# A nanobody against TusB, mutation by mutation

The surface of TusB covered by this nanobody runs from a helix bearing leucines and glutamates, across strands that present a tyrosine and a histidine, to a set of largely polar loops. The target protein comes from Gammaproteobacteria. Every structure and effect described here comes from computational prediction rather than measurement.

Target sequence: MTLHLVTASPFSSPALEQCLAQLGDKDGILLLEDGVYALNAPSWQRRLNALNQPVYVLQSDCLARGMGESPALFHSVDMASVVELTLEYNNSLTWT

Starting binder: EVQLVESGGGLVQAGGSLRLSCVASGIIDDYNYMAWYRQPPGNERDWVATIGRIAAFYADSVKGRFTVSRDNAKNTLYLQMNSLEPEDTATYYCWDFSNKIWGQGTLVTVSS

Backbone model:
């Protein structure tokens, strides 16, 4: 059970694509830093919404970039919840 | 084959409480992430709460008022909803991430 931390924008990096290629059935995805920019692309929203794994989005990083609330199916979380997420999973991988 | 059946919805006045249940026909375990979503009339389905292995996560709009829990021995997911507001009016669905299935939904109506 791996928590995948995606910190880079899919507009500038293959990080999210590479993350999806290694995604296990019991894994989770956290979009943070520039990774939250995935939510600005309808095609990426559809791909993420089709996943069976929970997709979390750090709320403060969205607000810092002038983004509104995340689309309805994504889990908008605060930093306290991110700490809990790191305990939920056995390990984590960061994709840059 | 796994099926999810929600129940416990109904009409309640603002400030009231309801407890929703979602019974699974198959075995659920600690690694089965499960969630509650809701669909307000005329709107898209919104995330409400997710229960994982050791913790639960909530949308800001329900944090402090709703509690998700489960009883794996009974294959049942619960949503305790307190301090209900008219904005909580929606059809509530449970979702099983592992089996990729939705329940049929249960309607909650909160009157002012």
């Amino acid at each position: 059970m791996t928590l995948h931390l995606v910190t880079a924008s899919p507009f500038s990096s293959p990080a999210l694509e590479q993350c999806l290629a290694q995604l296990g059935d019991k894994d989770g995805i956290l979009l943070l830093e520039d990774g939250v920019y995935a939510l600005n692309a309808p095609s990426w929203q559809r791909r993420l919404n089709a996943l069976n794994q929970p997709v979390y989005v750090l709320q403060s990083d969205c607000l810092a970039r002038g983004m509104g609330e995340s689309p309805a199916l994504f889990h908008s979380v605060d930093m306290a919840s991110v700490v809990e997420l790191t305990l939920e999973y056995n390990n984590s991988l960061t994709w840059t | 084959e796994v099926q999810l059946v929600e129940s416990g919805g109904g009409l309640v006045q603002a400030g009231g409480s309801l407890r929703l249940s979602c019974v699974a026909s198959g075995i659920i375990d600690d690694y089965n992430y499960m969630a509650w979503y809701r669909q307000p009339p005329g709107n898209e389905r919104d995330w409400v709460a997710t229960i994982g292995r050791i913790a639960a996560f909530y949308a800001d709009s329900v944090k402090g008022r709703f509690t998700v829990s489960r009883d794996n021995a009974k294959n049942t997911l619960y949503l305790q909803m307190n301090s209900l507001e008219p904005e909580d009016t929606a059809t509530y669905y449970c979702w099983d991430f592992s089996n990729k299935i939705w329940g049929q939904g249960t309607l909650v109506t909160v009157s002012s």

Residues are numbered sequentially along each chain, without an antibody numbering scheme. Mutations are always in the binder, and each variant is compared with the parent, the best design up to that point.

## K100R

Should the binder carry K100R, its predicted affinity falls. The parent's K100, in CDR3, rests against target loop residue N52. Arginine keeps the charge but ends in a broader group, and the variant cannot be placed reliably on the target. The contacts do not reveal why.

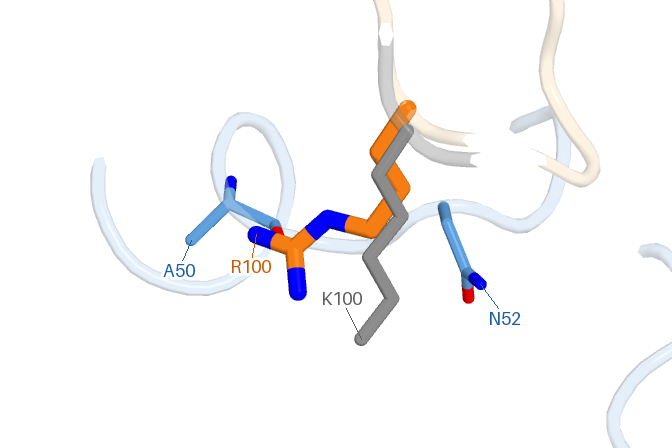
K100R near target A50 and N52, with the old side chain gray, the new one orange and target residues blue. These views use one predicted model apiece and draw its polar contacts as dashes; only those that persist from model to model count as bonds in the text.

## T50N

Predicted binding deteriorates sharply after T50N. In CDR2, T50 lies against target H75 and hydrogen-bonds to it. Asparagine is also polar but reaches farther and lacks threonine's methyl group. It may fail to reproduce that fit among these neighbours, and no dependable pose emerges.

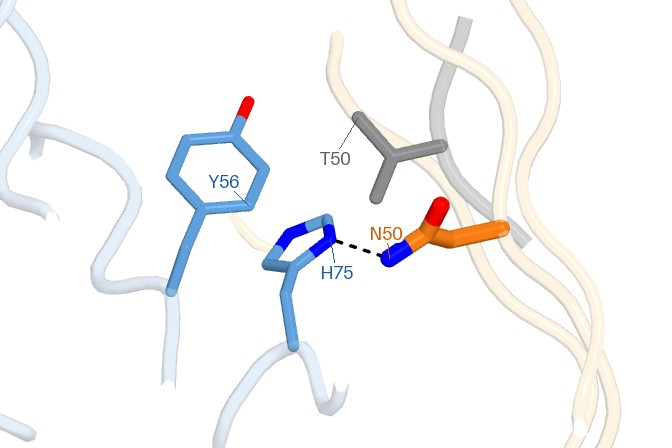
T50N beside target Y56 and H75.

## Y33M+G52H+F57H

Adding Y33M+G52H+F57H should make binding much weaker. In the parent, Y33 of CDR1 hydrogen-bonds to target E88, while in CDR2 G52 grazes E88 and F57 covers Y56, S81, E84 and L85. The variant's placement is uncertain. Crowding at 52 or added polarity at 57 could be responsible, but the mutations cannot be separated.

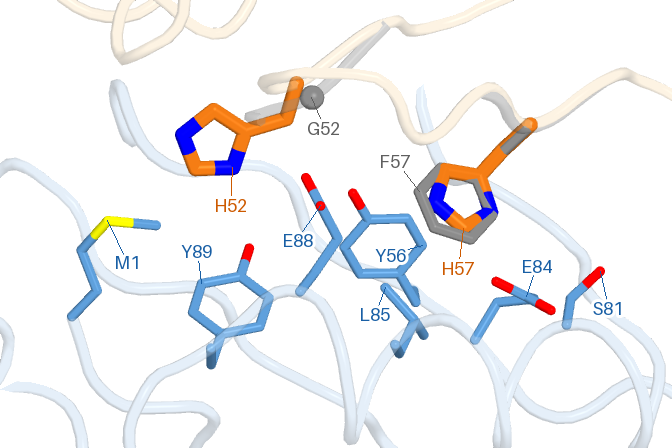
G52H and F57H overlaid on the parent's pose, near target Y56, L85 and E88.

## Y33M+T50N+F57I

The Y33M+T50N+F57I combination seems to help predicted binding. M33 lies against target E88 where tyrosine made a hydrogen bond, and N50 bonds to Y56 where threonine bonded to H75. I57 keeps the contacts with Y56, S81 and L85, though not E84.

Elsewhere, binder D29 gains a salt bridge to target K26 and binder Y37 a hydrogen bond to H75. Binder D46 leaves target A72, and W47 loses its hydrogen bonds to A72 and H75. Since T50N alone is harmful, its effect apparently depends on its neighbours, and no single mutation can take the credit. This variant becomes the parent.

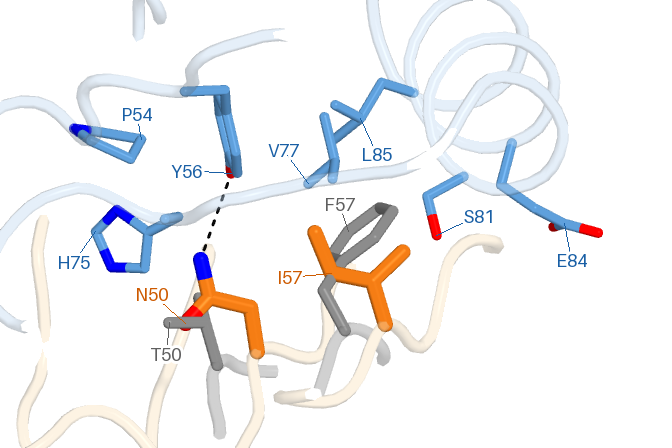
T50N and F57I among target Y56, H75, S81 and L85.

## D29E+N50T+I54H

For D29E+N50T+I54H, the prediction is far poorer binding. The mutations lengthen the CDR1 side chain paired with target K26, remove the amide bonded to Y56, and alter a CDR2 residue whose backbone bonds to E88. The modelled complex is too uncertain to show which matters most.

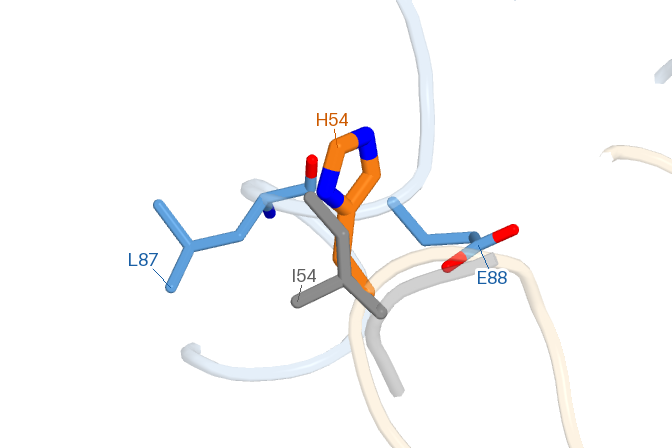
I54H overlaid on the parent's pose, beside target L87 and E88.

## A55L

With A55L, the binder's affinity is expected to drop steeply. A55 of CDR2 sits against E84 on the target helix and hydrogen-bonds through its backbone to E88. So close an approach probably leaves little room for leucine, and the variant finds no convincing pose.

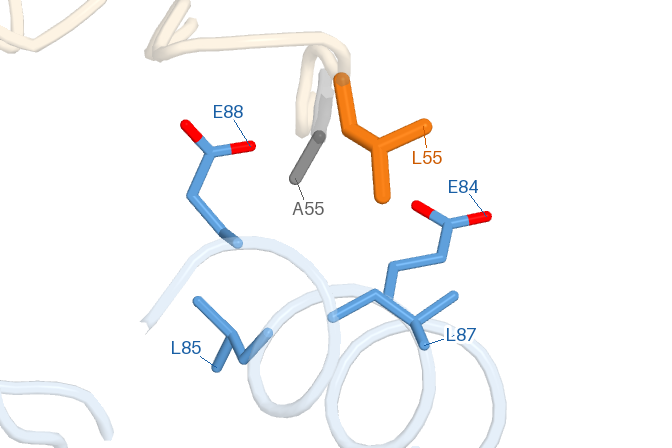
A55L facing target E84, L85, L87 and E88.

## F97M

Modelled binding worsens greatly after F97M. The ring of F97, in CDR3, lies against target loop residues Q53 and P54. Methionine is hydrophobic but flexible, and lacks the flat face that aromatic rings offer to proline. That may be why the complex is no longer well defined.

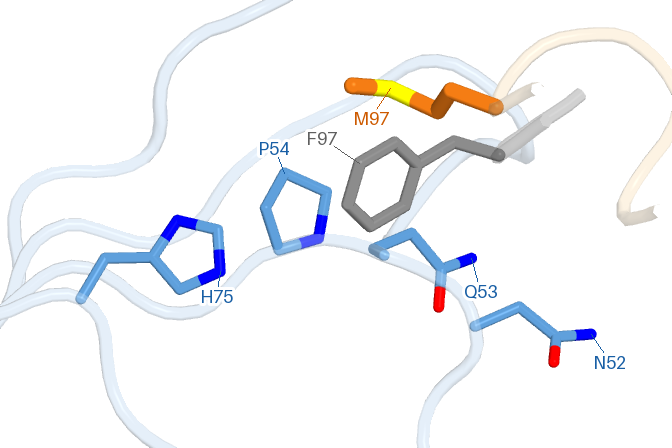
F97M near target Q53 and P54.

## F97L

Introducing F97L should loosen binding considerably. Leucine offers target Q53 and P54 a branched hydrocarbon in place of the ring, and no trustworthy pose results. Taken with methionine, this suggests that hydrophobicity alone is insufficient here.

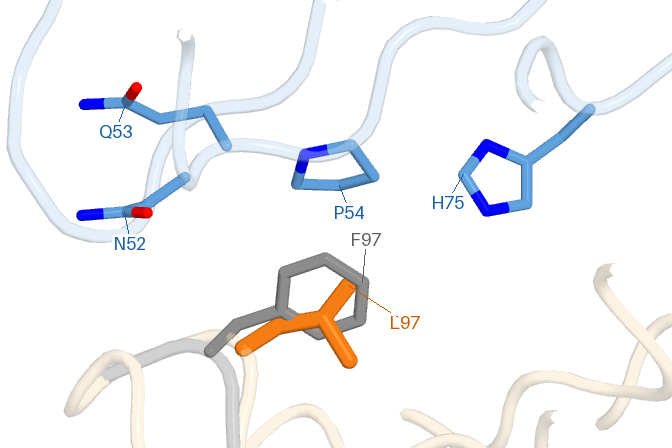
F97L overlaid on the parent's pose, near target Q53 and P54.

## S98G

The S98G change appears to benefit predicted binding. S98 of CDR3 only brushes target K26, and glycine makes no lasting contact, so the interface does not explain the gain. Glycine might let the loop beside F97 adopt a more suitable shape. S98G is carried forward in the new parent.

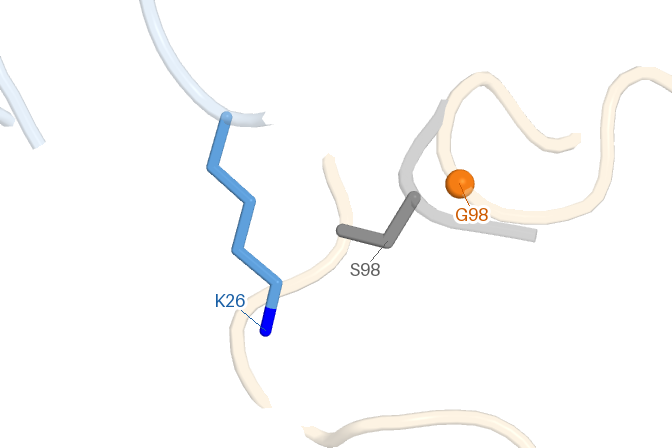
S98G near target K26.

## I57S

In the case of I57S, computed binding is much worse. I57 fills a partly hydrophobic patch formed by target Y56, S81 and L85. Small, polar serine would probably leave much of it uncovered, and the binder's position becomes doubtful.

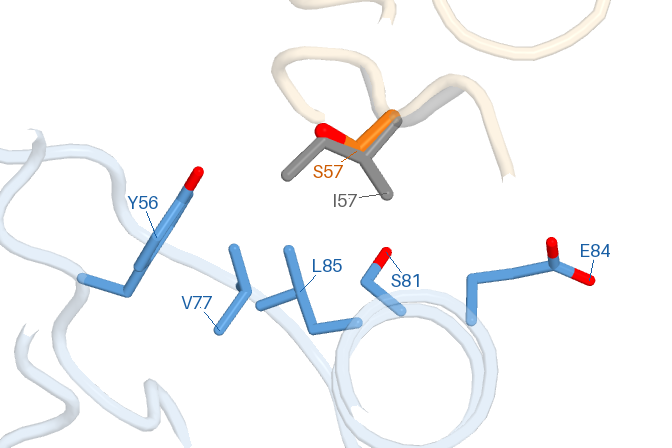
I57S overlaid on the parent's pose, facing target Y56, S81 and L85.

## F97A

If the binder carries F97A, its predicted affinity falls a long way. Only a methyl group remains where the ring met target Q53 and P54, and the variant has no reliable placement. The result again points to a need for a broad, flat side chain.

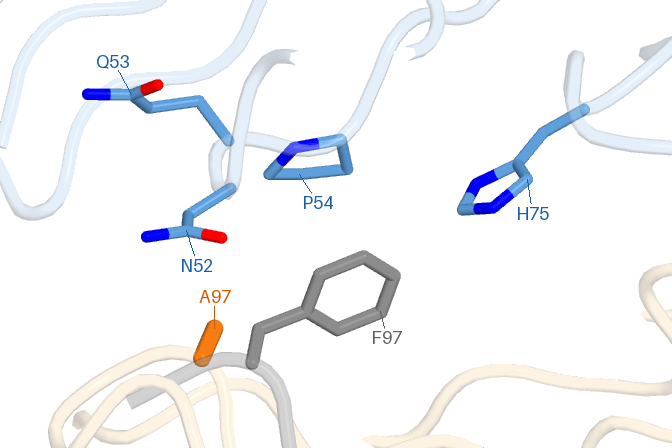
F97A near target Q53 and P54.

## F97Y

Predicted binding remains comparable after F97Y. Tyrosine preserves the ring's contacts with target Q53 and P54 and adds a hydrogen bond to H75. Binder N32 gains a bond to target K26, while binder Y37 and I57 lose contact with L73 and Y56, respectively. Keeping the ring seems sufficient, and the added hydrogen bonds bring no net advantage. The parent retains F97.

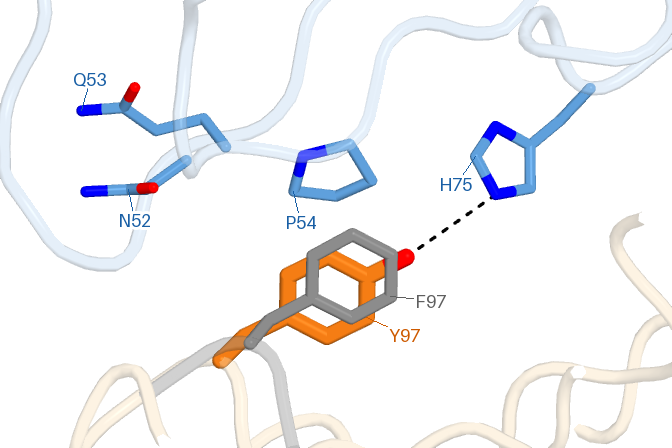
F97Y among target Q53, P54 and H75.

## M33I+N50T+I57F

Adding M33I+N50T+I57F should weaken binding markedly. I33 touches target P54, whereas M33 lies against E88. T50 regains its contact and hydrogen bond with H75, replacing an asparagine that in this parent only skims P54, Y56 and H75. F57 keeps S81 and L85 but misses Y56.

Binder W47 recovers its bond to H75 as Y37 loses its own, and the side of A55 no longer presses against E88. Reduced contact with target E88 and Y56 may explain the decline. Restoring two starting residues evidently need not restore a good fit.

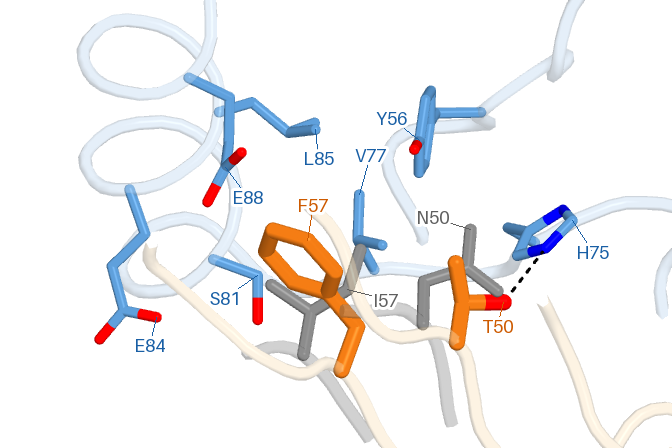
N50T and I57F near target Y56, H75, S81 and L85.

## R53T

The R53T change seems to hurt predicted binding badly. In the parent, R53 of CDR2 bonds to target E88 through its backbone, which threonine could also do in principle, yet the pose becomes unreliable. Loop shape or the positive charge near this acidic helix may matter, but the contacts do not settle it.

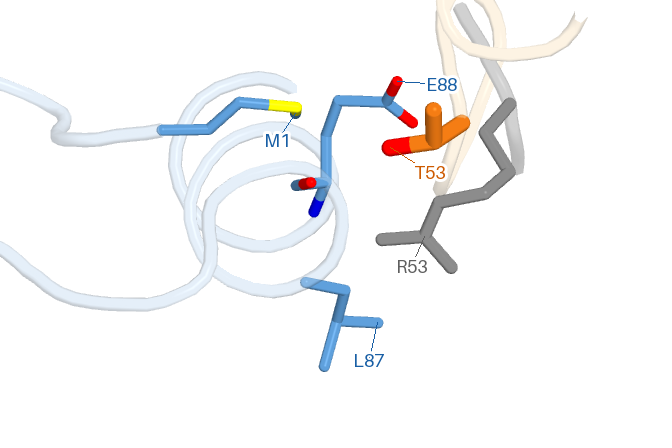
R53T overlaid on the parent's pose, near target M1, L87 and E88.

## I57Q

For I57Q, the modelled consequence is far weaker binding. Glutamine has more bulk than serine, but it brings a polar amide to the patch of target Y56, S81 and L85, and no secure pose is found. The site appears to need nonpolar character as well as volume.

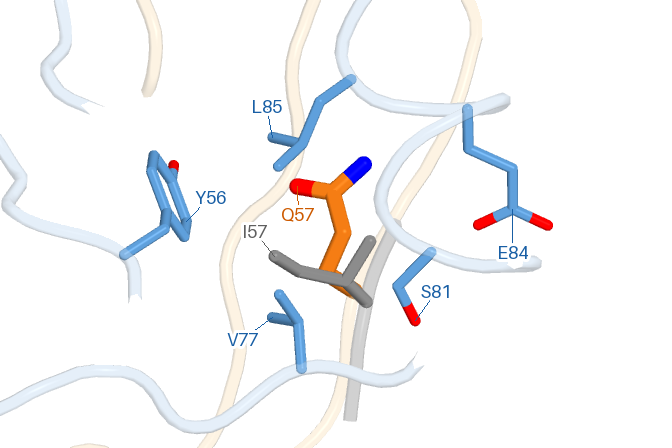
I57Q facing target Y56, S81 and L85.

## M33Y+N50F+K100H

Should the binder carry M33Y+N50F+K100H, its expected affinity plunges. Rings replace the methionine against target E88, the asparagine skimming P54, Y56 and H75, and the lysine against N52. The variant cannot be positioned with any certainty. Crowding between 33 and 50 is plausible, though no mutation is isolated.

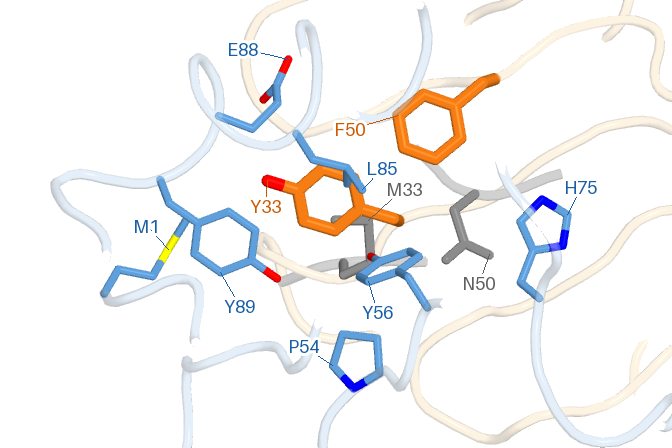
M33Y and N50F near target P54, Y56, H75 and E88.

## K100R

Predicted binding improves after K100R in the current parent. Lysine only rests against target N52, whereas arginine keeps that contact and hydrogen-bonds to N52 and the backbone of A50 and L51. Its guanidinium group is well suited to donating bonds to exposed carbonyls. Binder N32 also gains a bond to target K26, and Y37 leaves L73.

The same mutation is unfavorable in the starting design, so the intervening changes presumably position CDR3 to make use of it. This variant becomes the parent.

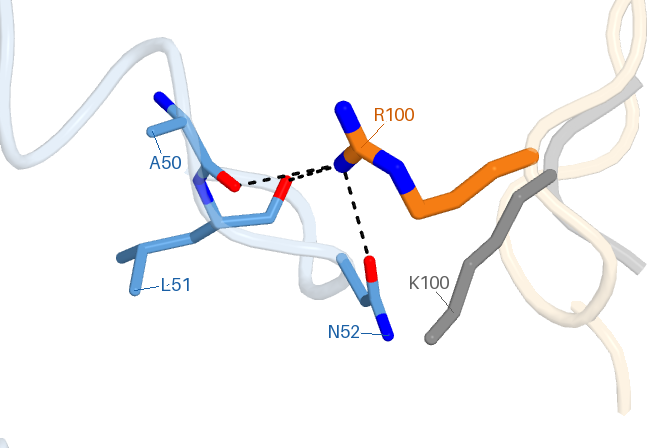
K100R beside target A50, L51 and N52.

## N32K+F97A+R100N

Introducing N32K+F97A+R100N should make binding far weaker. A positive charge replaces the CDR1 amide bonded to target K26, the ring now lying against P54 and H75 disappears, and the side chain reaching A50, L51 and N52 is shortened. No credible pose remains. F97A is damaging by itself in an earlier parent, so the other mutations cannot be judged individually.

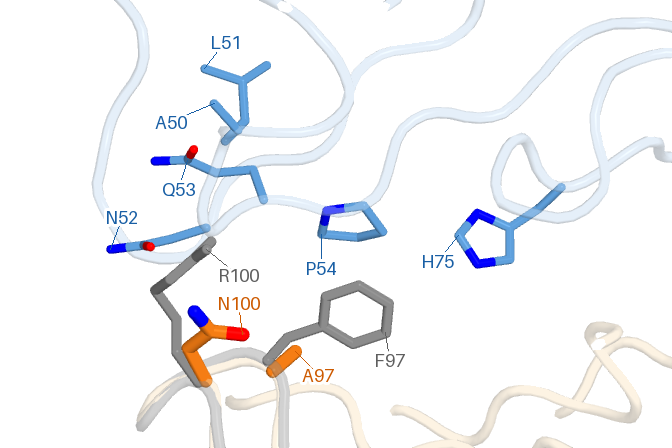
F97A and R100N overlaid on the parent's pose, near target A50, L51, N52, P54 and H75.

## What TusB asks of a binder

The best design carries Y33M+T50N+F57I+S98G+K100R. It is predicted to bind far better than the starting design, and its interface is modelled with confidence.

Final binder: EVQLVESGGGLVQAGGSLRLSCVASGIIDDYNMMAWYRQPPGNERDWVANIGRIAAIYADSVKGRFTVSRDNAKNTLYLQMNSLEPEDTATYYCWDFGNRIWGQGTLVTVSS

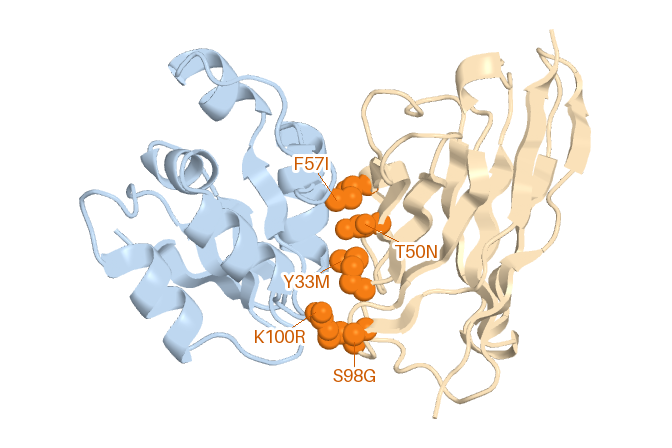
The whole final complex, with the target pale blue, the binder pale orange and side chains that differ from the start as orange spheres.

Along the target helix, the predictions favor a closely fitted CDR2. The backbone of binder R53, I54 and A55 bonds to target E88, with arginine preferred to threonine at 53 and little room apparent at 55. Position 57 suits a substantial nonpolar side chain against target Y56, S81 and L85. Isoleucine there works together with M33, against target P54 and E88, and N50, bonded to Y56. These three are best treated as a set.

At the target loops, the predictions favor an aromatic ring at binder position 97 over P54, glycine at 98 and, in this setting, arginine at 100 to reach A50, L51 and N52. Other contacts complete the modelled interface without having been tested singly: binder D29 and N32 meet target K26, Y37 and W47 meet H75, D60 bonds to Q59, and K63 pairs with D78.

The predictions argue against bulk at 55, polar residues at 57 and loss of the ring at 97. They also caution against assuming that a mutation's effect carries over from one parent to another.